The target is a DUF3846 domain-containing protein from Dorea, possibly just one domain of it.

Target sequence: MKTLKITTNNEILIVDVDLNDYKSIKKELGGYAESVLTGVMHEYFKTSVLMLVDEEGLIKNLPINVVASHFYGYQIHGQVIAGDVIFAISLGENMTGFGERDSEQWMDKMLRDFPVLRRSRSNDSK

Its binding site combines helical residues (Val66, His70, Tyr74) with Asn10 on a strand and loops around Ile64, Val80 and Val116.

The starting design is a 65-residue minibinder: MAEIRFSPEYQRIPKILIKLGVKDEQRIVFAVIAVTSIAFFEGLDPEDADDETLKKYAKEVLKNQ

Computed backbone of the complex, before any changes:
Amino acid sequence: MKTLKITTNNEILIVDVDLNDYKSIKKELGGYAESVLTGVMHEYFKTSVLMLVDEEGLIKNLPINVVASHFYGYQIHGQVIAGDVIFAISLGENMTGFGERDSEQWMDKMLRDFPVLRRSRSNDSK
Amino acid sequence: MAEIRFSPEYQRIPKILIKLGVKDEQRIVFAVIAVTSIAFFEGLDPEDADDETLKKYAKEVLKNQ
């Protein structure tokens, strides 16, 4: 399923991840995932959007993800996010992605709201 | 204590905070994110902001802590 990823290098990209397979999520994040739902995210997305993060990102000393830390609500929770993150929609016991069309729409909005972000670097040989 | 790493786009902000007298690593991390949040609210890429603008945001962040 297509959904959205933000890297610690401020790249935003659409990825294909099986959000009902913890091994697929682990491959995409590089570690075991923790799901996060915050008031900041609720206000931004207006739906039940989860942010999936490496649960050991700080212990591993991964780079800080500044945009993800904003979504986390770092001031309220007293913590920051380290490592790459992916977004999912909660369906109770399961999760799904935004799909390709909605991923592109959210990506365009996030590029405007977080000007540090860059679209995934494509090969410019074309 | 774990080292805190930011991507290159943010690196001027910790340097400005250190020059303003912030010594605590965790305080620097939180302040960097707070400065970038002000920049985002203003519609500004922190990498494109001049040093005086980032310093202004940094001083505002520190005044509120």

All structures and outcomes here come from computer prediction, not measurement. Swaps are always in the binder, and the residues they contact are the target's. Each variant is compared with the reference, the best design so far.

What do Arg5Lys, Phe30Asn and Asp45Asn do together? Arg5 makes a backbone hydrogen bond with target Ile64, Phe30 lies against Tyr74, Gly78 and Gln79, and Asp45 touches Pro115 and Val116 and salt-bridges Arg118.

Result: The variant comes out behind in the prediction. Lys5 adds contacts with Asn61 and Pro63, and Asn45 trades the salt bridge for a hydrogen bond to Pro115's backbone. Asn30 reaches only Tyr74, and that lost coverage may outweigh the gains.

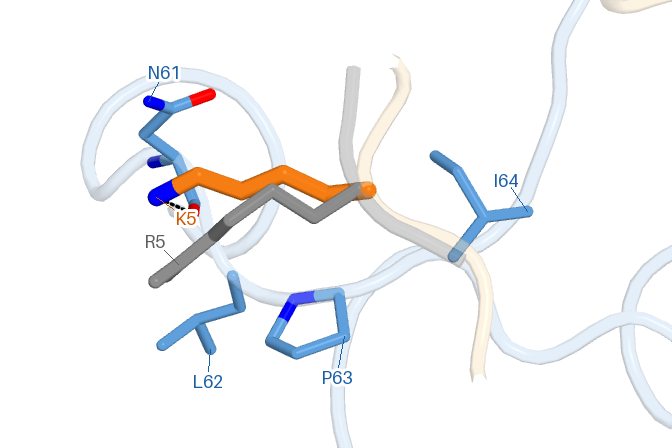
Arg5Lys near target Asn61 to Ile64, with the old side chain gray, the new orange and target residues blue. The close-ups each come from a single predicted structure, whose polar contacts are dashed; only those that persist from model to model count as bonds in the text.

How do Ser7Met, Val29Leu and Leu44Tyr fare? Ser7 hydrogen-bonds to target Asn10, Val29 touches Val80, and Leu44 grazes Pro115.

Result: They are predicted to weaken binding greatly. No reliable pose emerges; all three side chains grow, so crowding is possible.

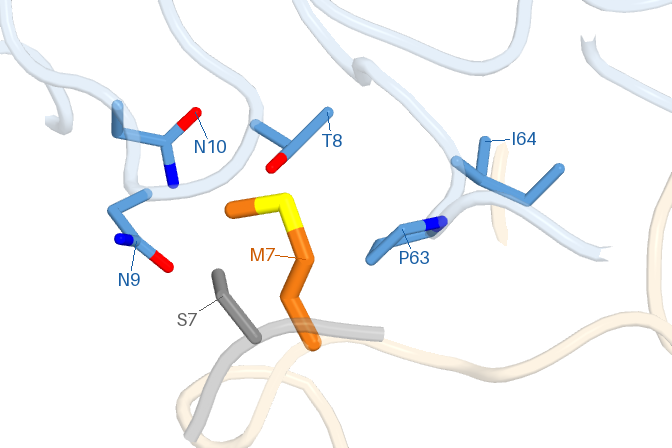
Ser7Met near target Asn10 and Ile64.

What about Phe6Tyr, Tyr10His and Ala34Arg? Phe6 rests on target Ile64 and Val66, Tyr10 hydrogen-bonds to Asn10 and touches Val66 and Val116, and Ala34 has a backbone hydrogen bond with Tyr74.

Result: This set badly underperforms in silico, leaving the pose uncertain. Added polarity may suit these largely nonpolar surroundings poorly.

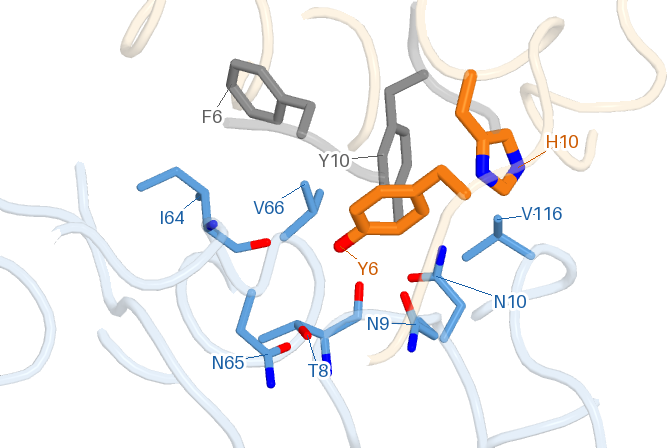
Tyr10His and Phe6Tyr overlaid on the reference pose, near target Asn10, Ile64 and Val66.

What if Arg5Lys and Phe30Asn, facing target Ile64 and Tyr74 respectively, come without the swap at 45?

Result: The pair falls far behind in the prediction. Lys5 keeps only the backbone bond, Asn30 touches only Tyr74, and Asp45's salt bridge and Ala34's hydrogen bond disappear. The first variant's milder setback suggests Asn45 helps in this background.

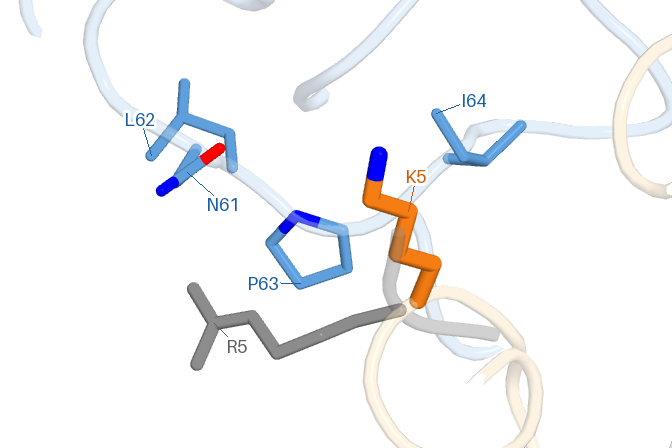
Arg5Lys beside target Asn61 to Ile64.

How do Ser37Met and Tyr57Phe compare? Ser37 only brushes target His70 and Tyr74, while Tyr57 has no lasting contact.

Result: They are predicted to improve binding and become part of the reference. Met37 settles against His70, and binder Ile33 shifts from Ser69 to Val66. Methionine plausibly fills space that serine leaves empty, though Phe57, still off the interface, could contribute indirectly.

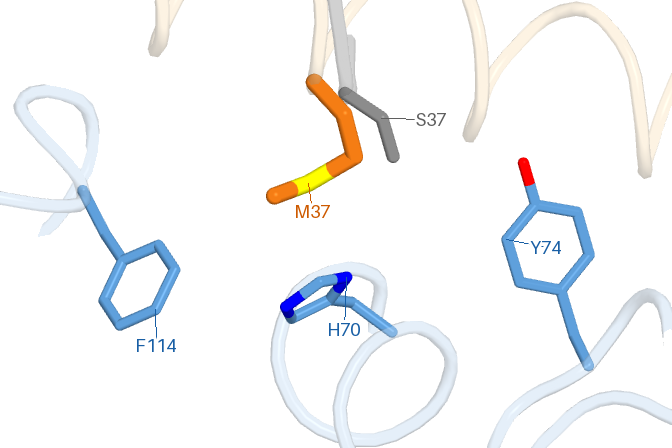
Ser37Met with target His70, Tyr74 and Phe114.

What follows from Tyr10Arg, Met37Val and Phe40Trp? Tyr10 spans target Asn10, Val66 and Val116, Met37 meets His70, and Phe40 covers Phe114 to Val116.

Result: The combination is computed to be highly unfavorable, with no dependable pose. Arginine's charge, valine's short reach or tryptophan's bulk could each disturb the packing.

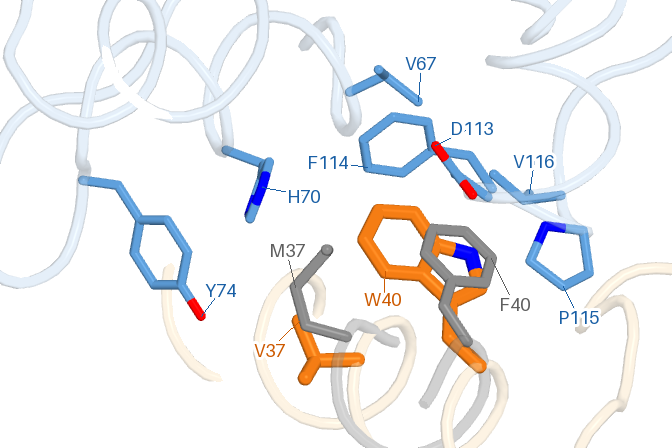
Phe40Trp and Met37Val near target His70 and Phe114 to Val116.

Where do Tyr10His, Phe30Ala and Glu47Tyr lead? Tyr10 bonds to target Asn10, Phe30 covers Tyr74 and Gly78 to Val80, and Glu47 salt-bridges Arg118.

Result: They are predicted to impair binding severely. The placement is unclear, perhaps because a broad aromatic contact and a charge pair are removed together.

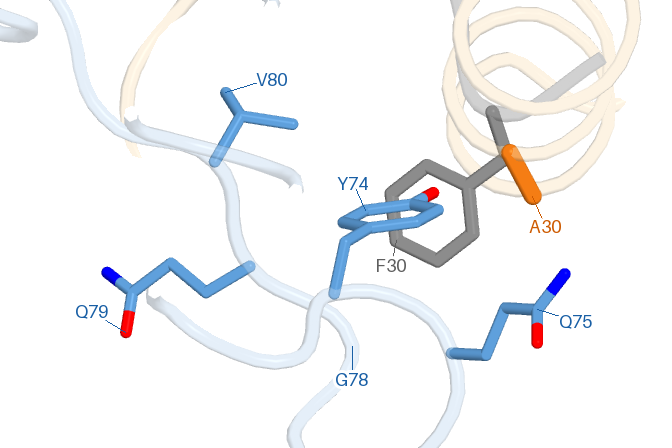
Phe30Ala facing target Tyr74 and Gly78 to Val80.

What happens with Arg5Glu, Phe6Tyr and Ser7Tyr? This loop holds target Ile64, Val66 and Asn10.

Result: The variant underperforms heavily in silico and finds no convincing pose. The loop may not accommodate a ring at 7, a hydroxyl at 6 or a reversed charge at 5.

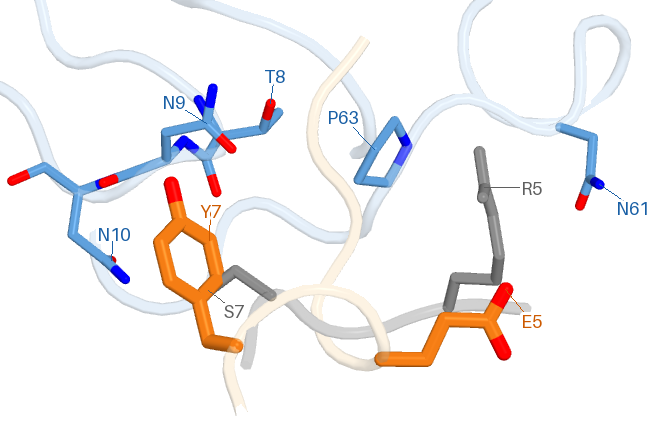
Ser7Tyr and Arg5Glu overlaid on the reference pose, near target Asn10, Asn61 and Pro63.

How does the reference take Phe30Asn and Asp45Asn? Phe30 covers target Tyr74 and Gly78 to Val80, and Asp45 now just rests on Pro115 and Val116.

Result: The pair is computed to be unfavorable. Asn45 bonds to Pro115's backbone, but Asn30 retains only Tyr74. A small amide is probably a poor substitute for the broad ring.

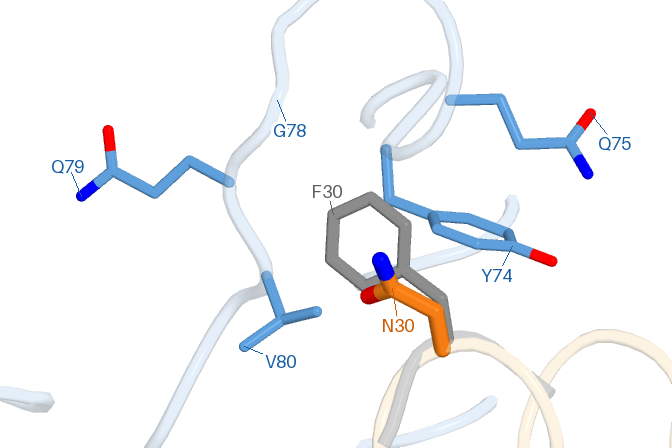
Phe30Asn beside target Tyr74 and Gly78 to Val80.

What of Met1Phe, Glu3Met and Ile33Met? The first two residues make no stable contact, while Ile33 sits among target Val66, Tyr74 and Val80.

Result: They are predicted to weaken binding sharply, and the pose is unresolved. Losing isoleucine's branched shape is the likeliest cause, though it is not tested alone.

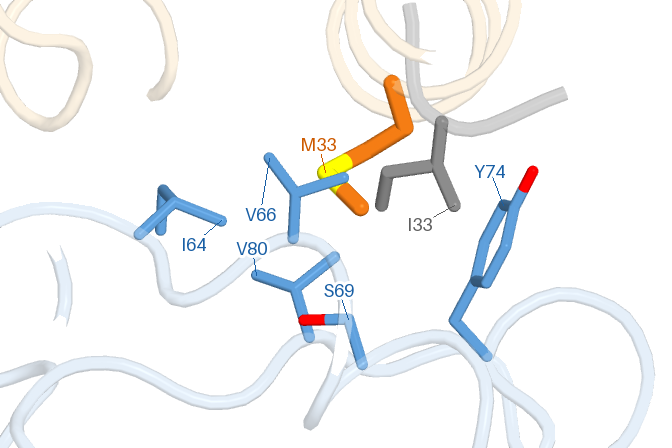
Ile33Met among target Val66, Tyr74 and Val80.

How do Ser7Ala, Glu9Asp and Phe30Asn perform? Ser7 and Glu9 both hydrogen-bond to target Asn10, Glu9 also touches Val116, and Phe30 lies on the Tyr74 patch.

Result: The variant lands far behind in the prediction, without a trustworthy pose. A shorter acid at 9 may compound the loss of the ring at 30.

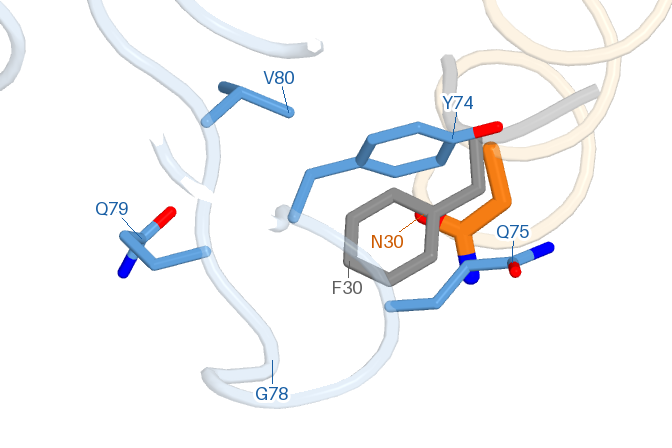
Phe30Asn overlaid on the reference pose, near target Tyr74 and Val80.

What do Arg5Lys, Phe6Met and Asp45Asn achieve? Arg5 and Phe6 meet target Ile64, Phe6 also touches Val66, and Asp45 lies on Pro115 and Val116.

Result: This variant outperforms the reference in silico and replaces it. Lys5 touches Pro63 and bonds to Asn61's backbone, Asn45 bonds to Pro115's backbone, and Met6 preserves its predecessor's contacts. Binder Val29 also reaches Ile64. The added contacts may explain the gain, which points to Asn30 as the first variant's liability.

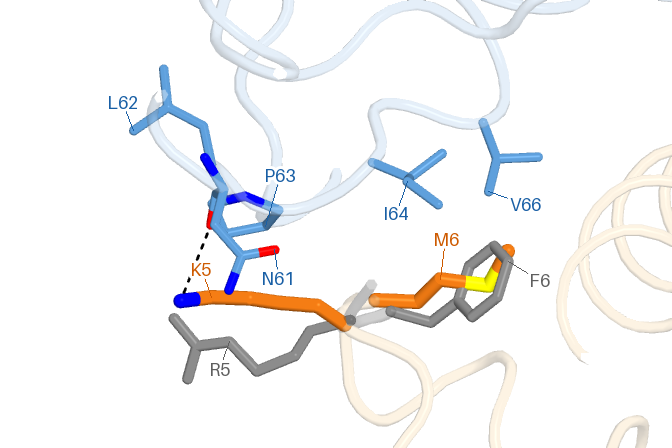
Arg5Lys and Phe6Met along target Asn61 to Ile64 and Val66.

What comes of Phe30Leu, Ala34Gly and Leu44Lys? Phe30 and Ala34 both engage target Tyr74, and Leu44 skims Pro115.

Result: They are computed to be very unfavorable, with no credible pose. Leucine offers less surface than phenylalanine, and glycine may loosen the helix.

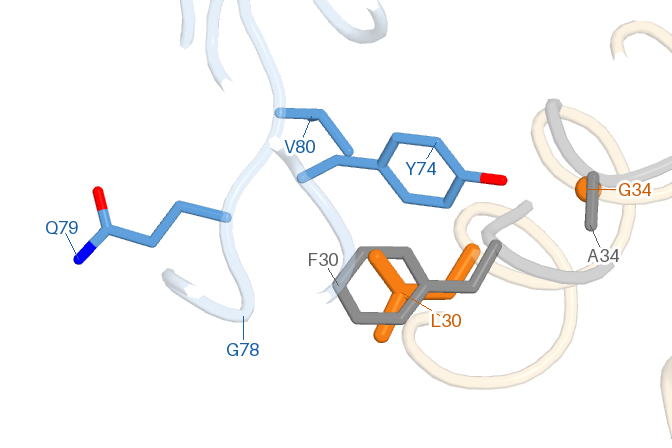
Phe30Leu and Ala34Gly near target Tyr74 and Val80.

What is the effect of Ser7Ala, Ala31Leu and Thr36Ala? Ser7 bonds to target Asn10, Ala31 has no consistent partner, and Thr36 touches Val66.

Result: The variant comes out ahead in the prediction, and all three swaps carry forward. Ala7 and Ala36 make only faint contact, Leu31 stays off the interface, and Asn45 loses its hydrogen bond. The contacts do not explain the gain; a steadier helix is one possibility.

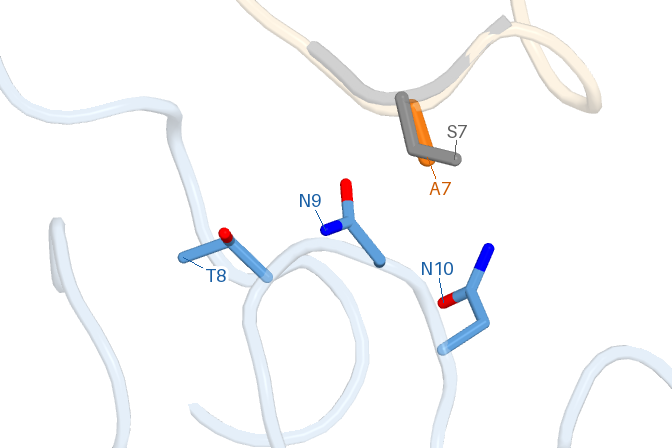
Ser7Ala beside target Thr8, Asn9 and Asn10.

What about Glu9Arg, Ala36Pro and Leu44Gln? Glu9 bonds to target Asn10 and salt-bridges Arg118, while Ala36 and Leu44 graze Val66 and Pro115, respectively.

Result: They are predicted to impair binding greatly, leaving no clear pose. Arg9 may repel Arg118, and proline tends to break helices.

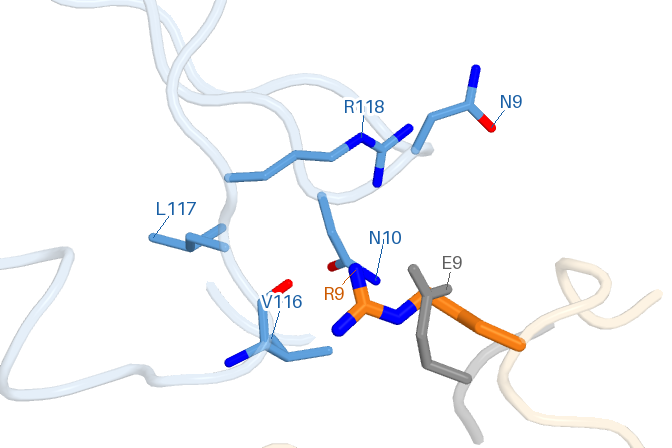
Glu9Arg overlaid on the reference pose, near target Asn10 and Arg118.

How do Tyr10Ile, Val29Glu and Met37Val behave? Tyr10 bonds to target Asn10, Val29 touches Ile64, and Met37 spans Val66 and His70.

Result: The set underperforms by a wide margin in silico, and its placement is doubtful. Isoleucine lacks tyrosine's hydroxyl, glutamate would face a nonpolar surface, and valine may fall short.

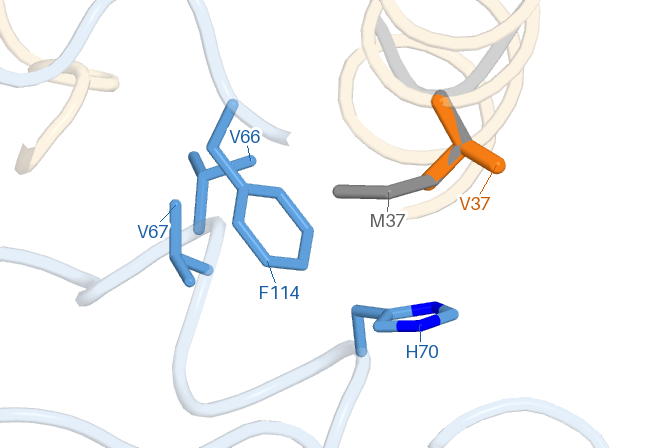
Met37Val overlaid on the reference pose, near target Val66 and His70.

What do Ile33Glu, Ala34Asp and Met37Phe bring? These helix residues together contact target Val66, His70, Tyr74 and Val80.

Result: The prediction puts them far behind, with no settled pose. Burying two acids against this mostly hydrophobic patch is probably costly.

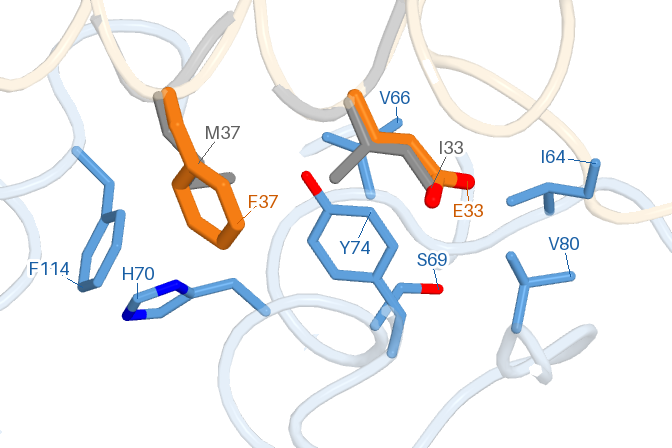
Ile33Glu and Met37Phe overlaid on the reference pose, near target Val66, His70 and Tyr74.

How do Ala7His, Ala34Tyr and Asn45Val turn out? Ala7 brushes target Thr8 to Asn10, Ala34 bonds through its backbone to Tyr74, and Asn45 touches Pro115 and Val116.

Result: They are predicted to weaken binding drastically. No firm pose remains, possibly because rings cannot fit where the alanines sit.

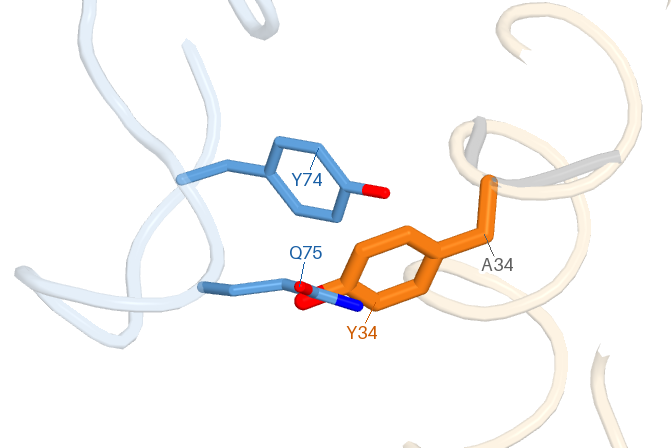
Ala34Tyr overlaid on the reference pose, beside target Tyr74 and Gln75.

The best design carries Arg5Lys, Phe6Met, Ser7Ala, Ala31Leu, Thr36Ala, Ser37Met, Asp45Asn and Tyr57Phe. It comes out far ahead of the start in the prediction, with a confidently modelled interface.

Final sequence: MAEIKMAPEYQRIPKILIKLGVKDEQRIVFLVIAVAMIAFFEGLNPEDADDETLKKFAKEVLKNQ

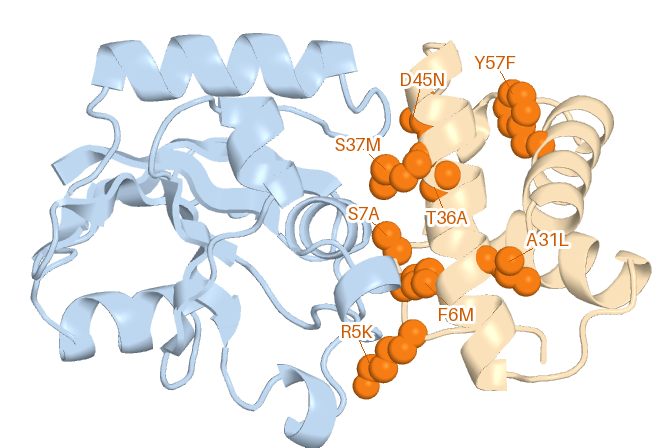
The final complex, with the target pale blue, the binder pale orange and changed side chains as orange spheres.

For this target, the predictions favor a hydrophobic helix face: aromatic Phe30 and branched Ile33 on target Tyr74 and Val80, flexible Met37 on Val66 and His70, and Phe40 on Phe114 to Val116. Nearby, binder Lys5 and Met6 hold the target's Asn61 to Val66 stretch, Tyr10 and Glu9 hydrogen-bond to Asn10, Glu9 pairs with Arg118, and neutral Asn45 lies on Pro115 and Val116.

Because swaps come in groups, individual preferences remain inferences. The predictions favor keeping binder positions 7 and 34 small, and disfavor shrinking Phe30, replacing Tyr10, reversing Glu9's charge, or putting acids or proline into the helix face.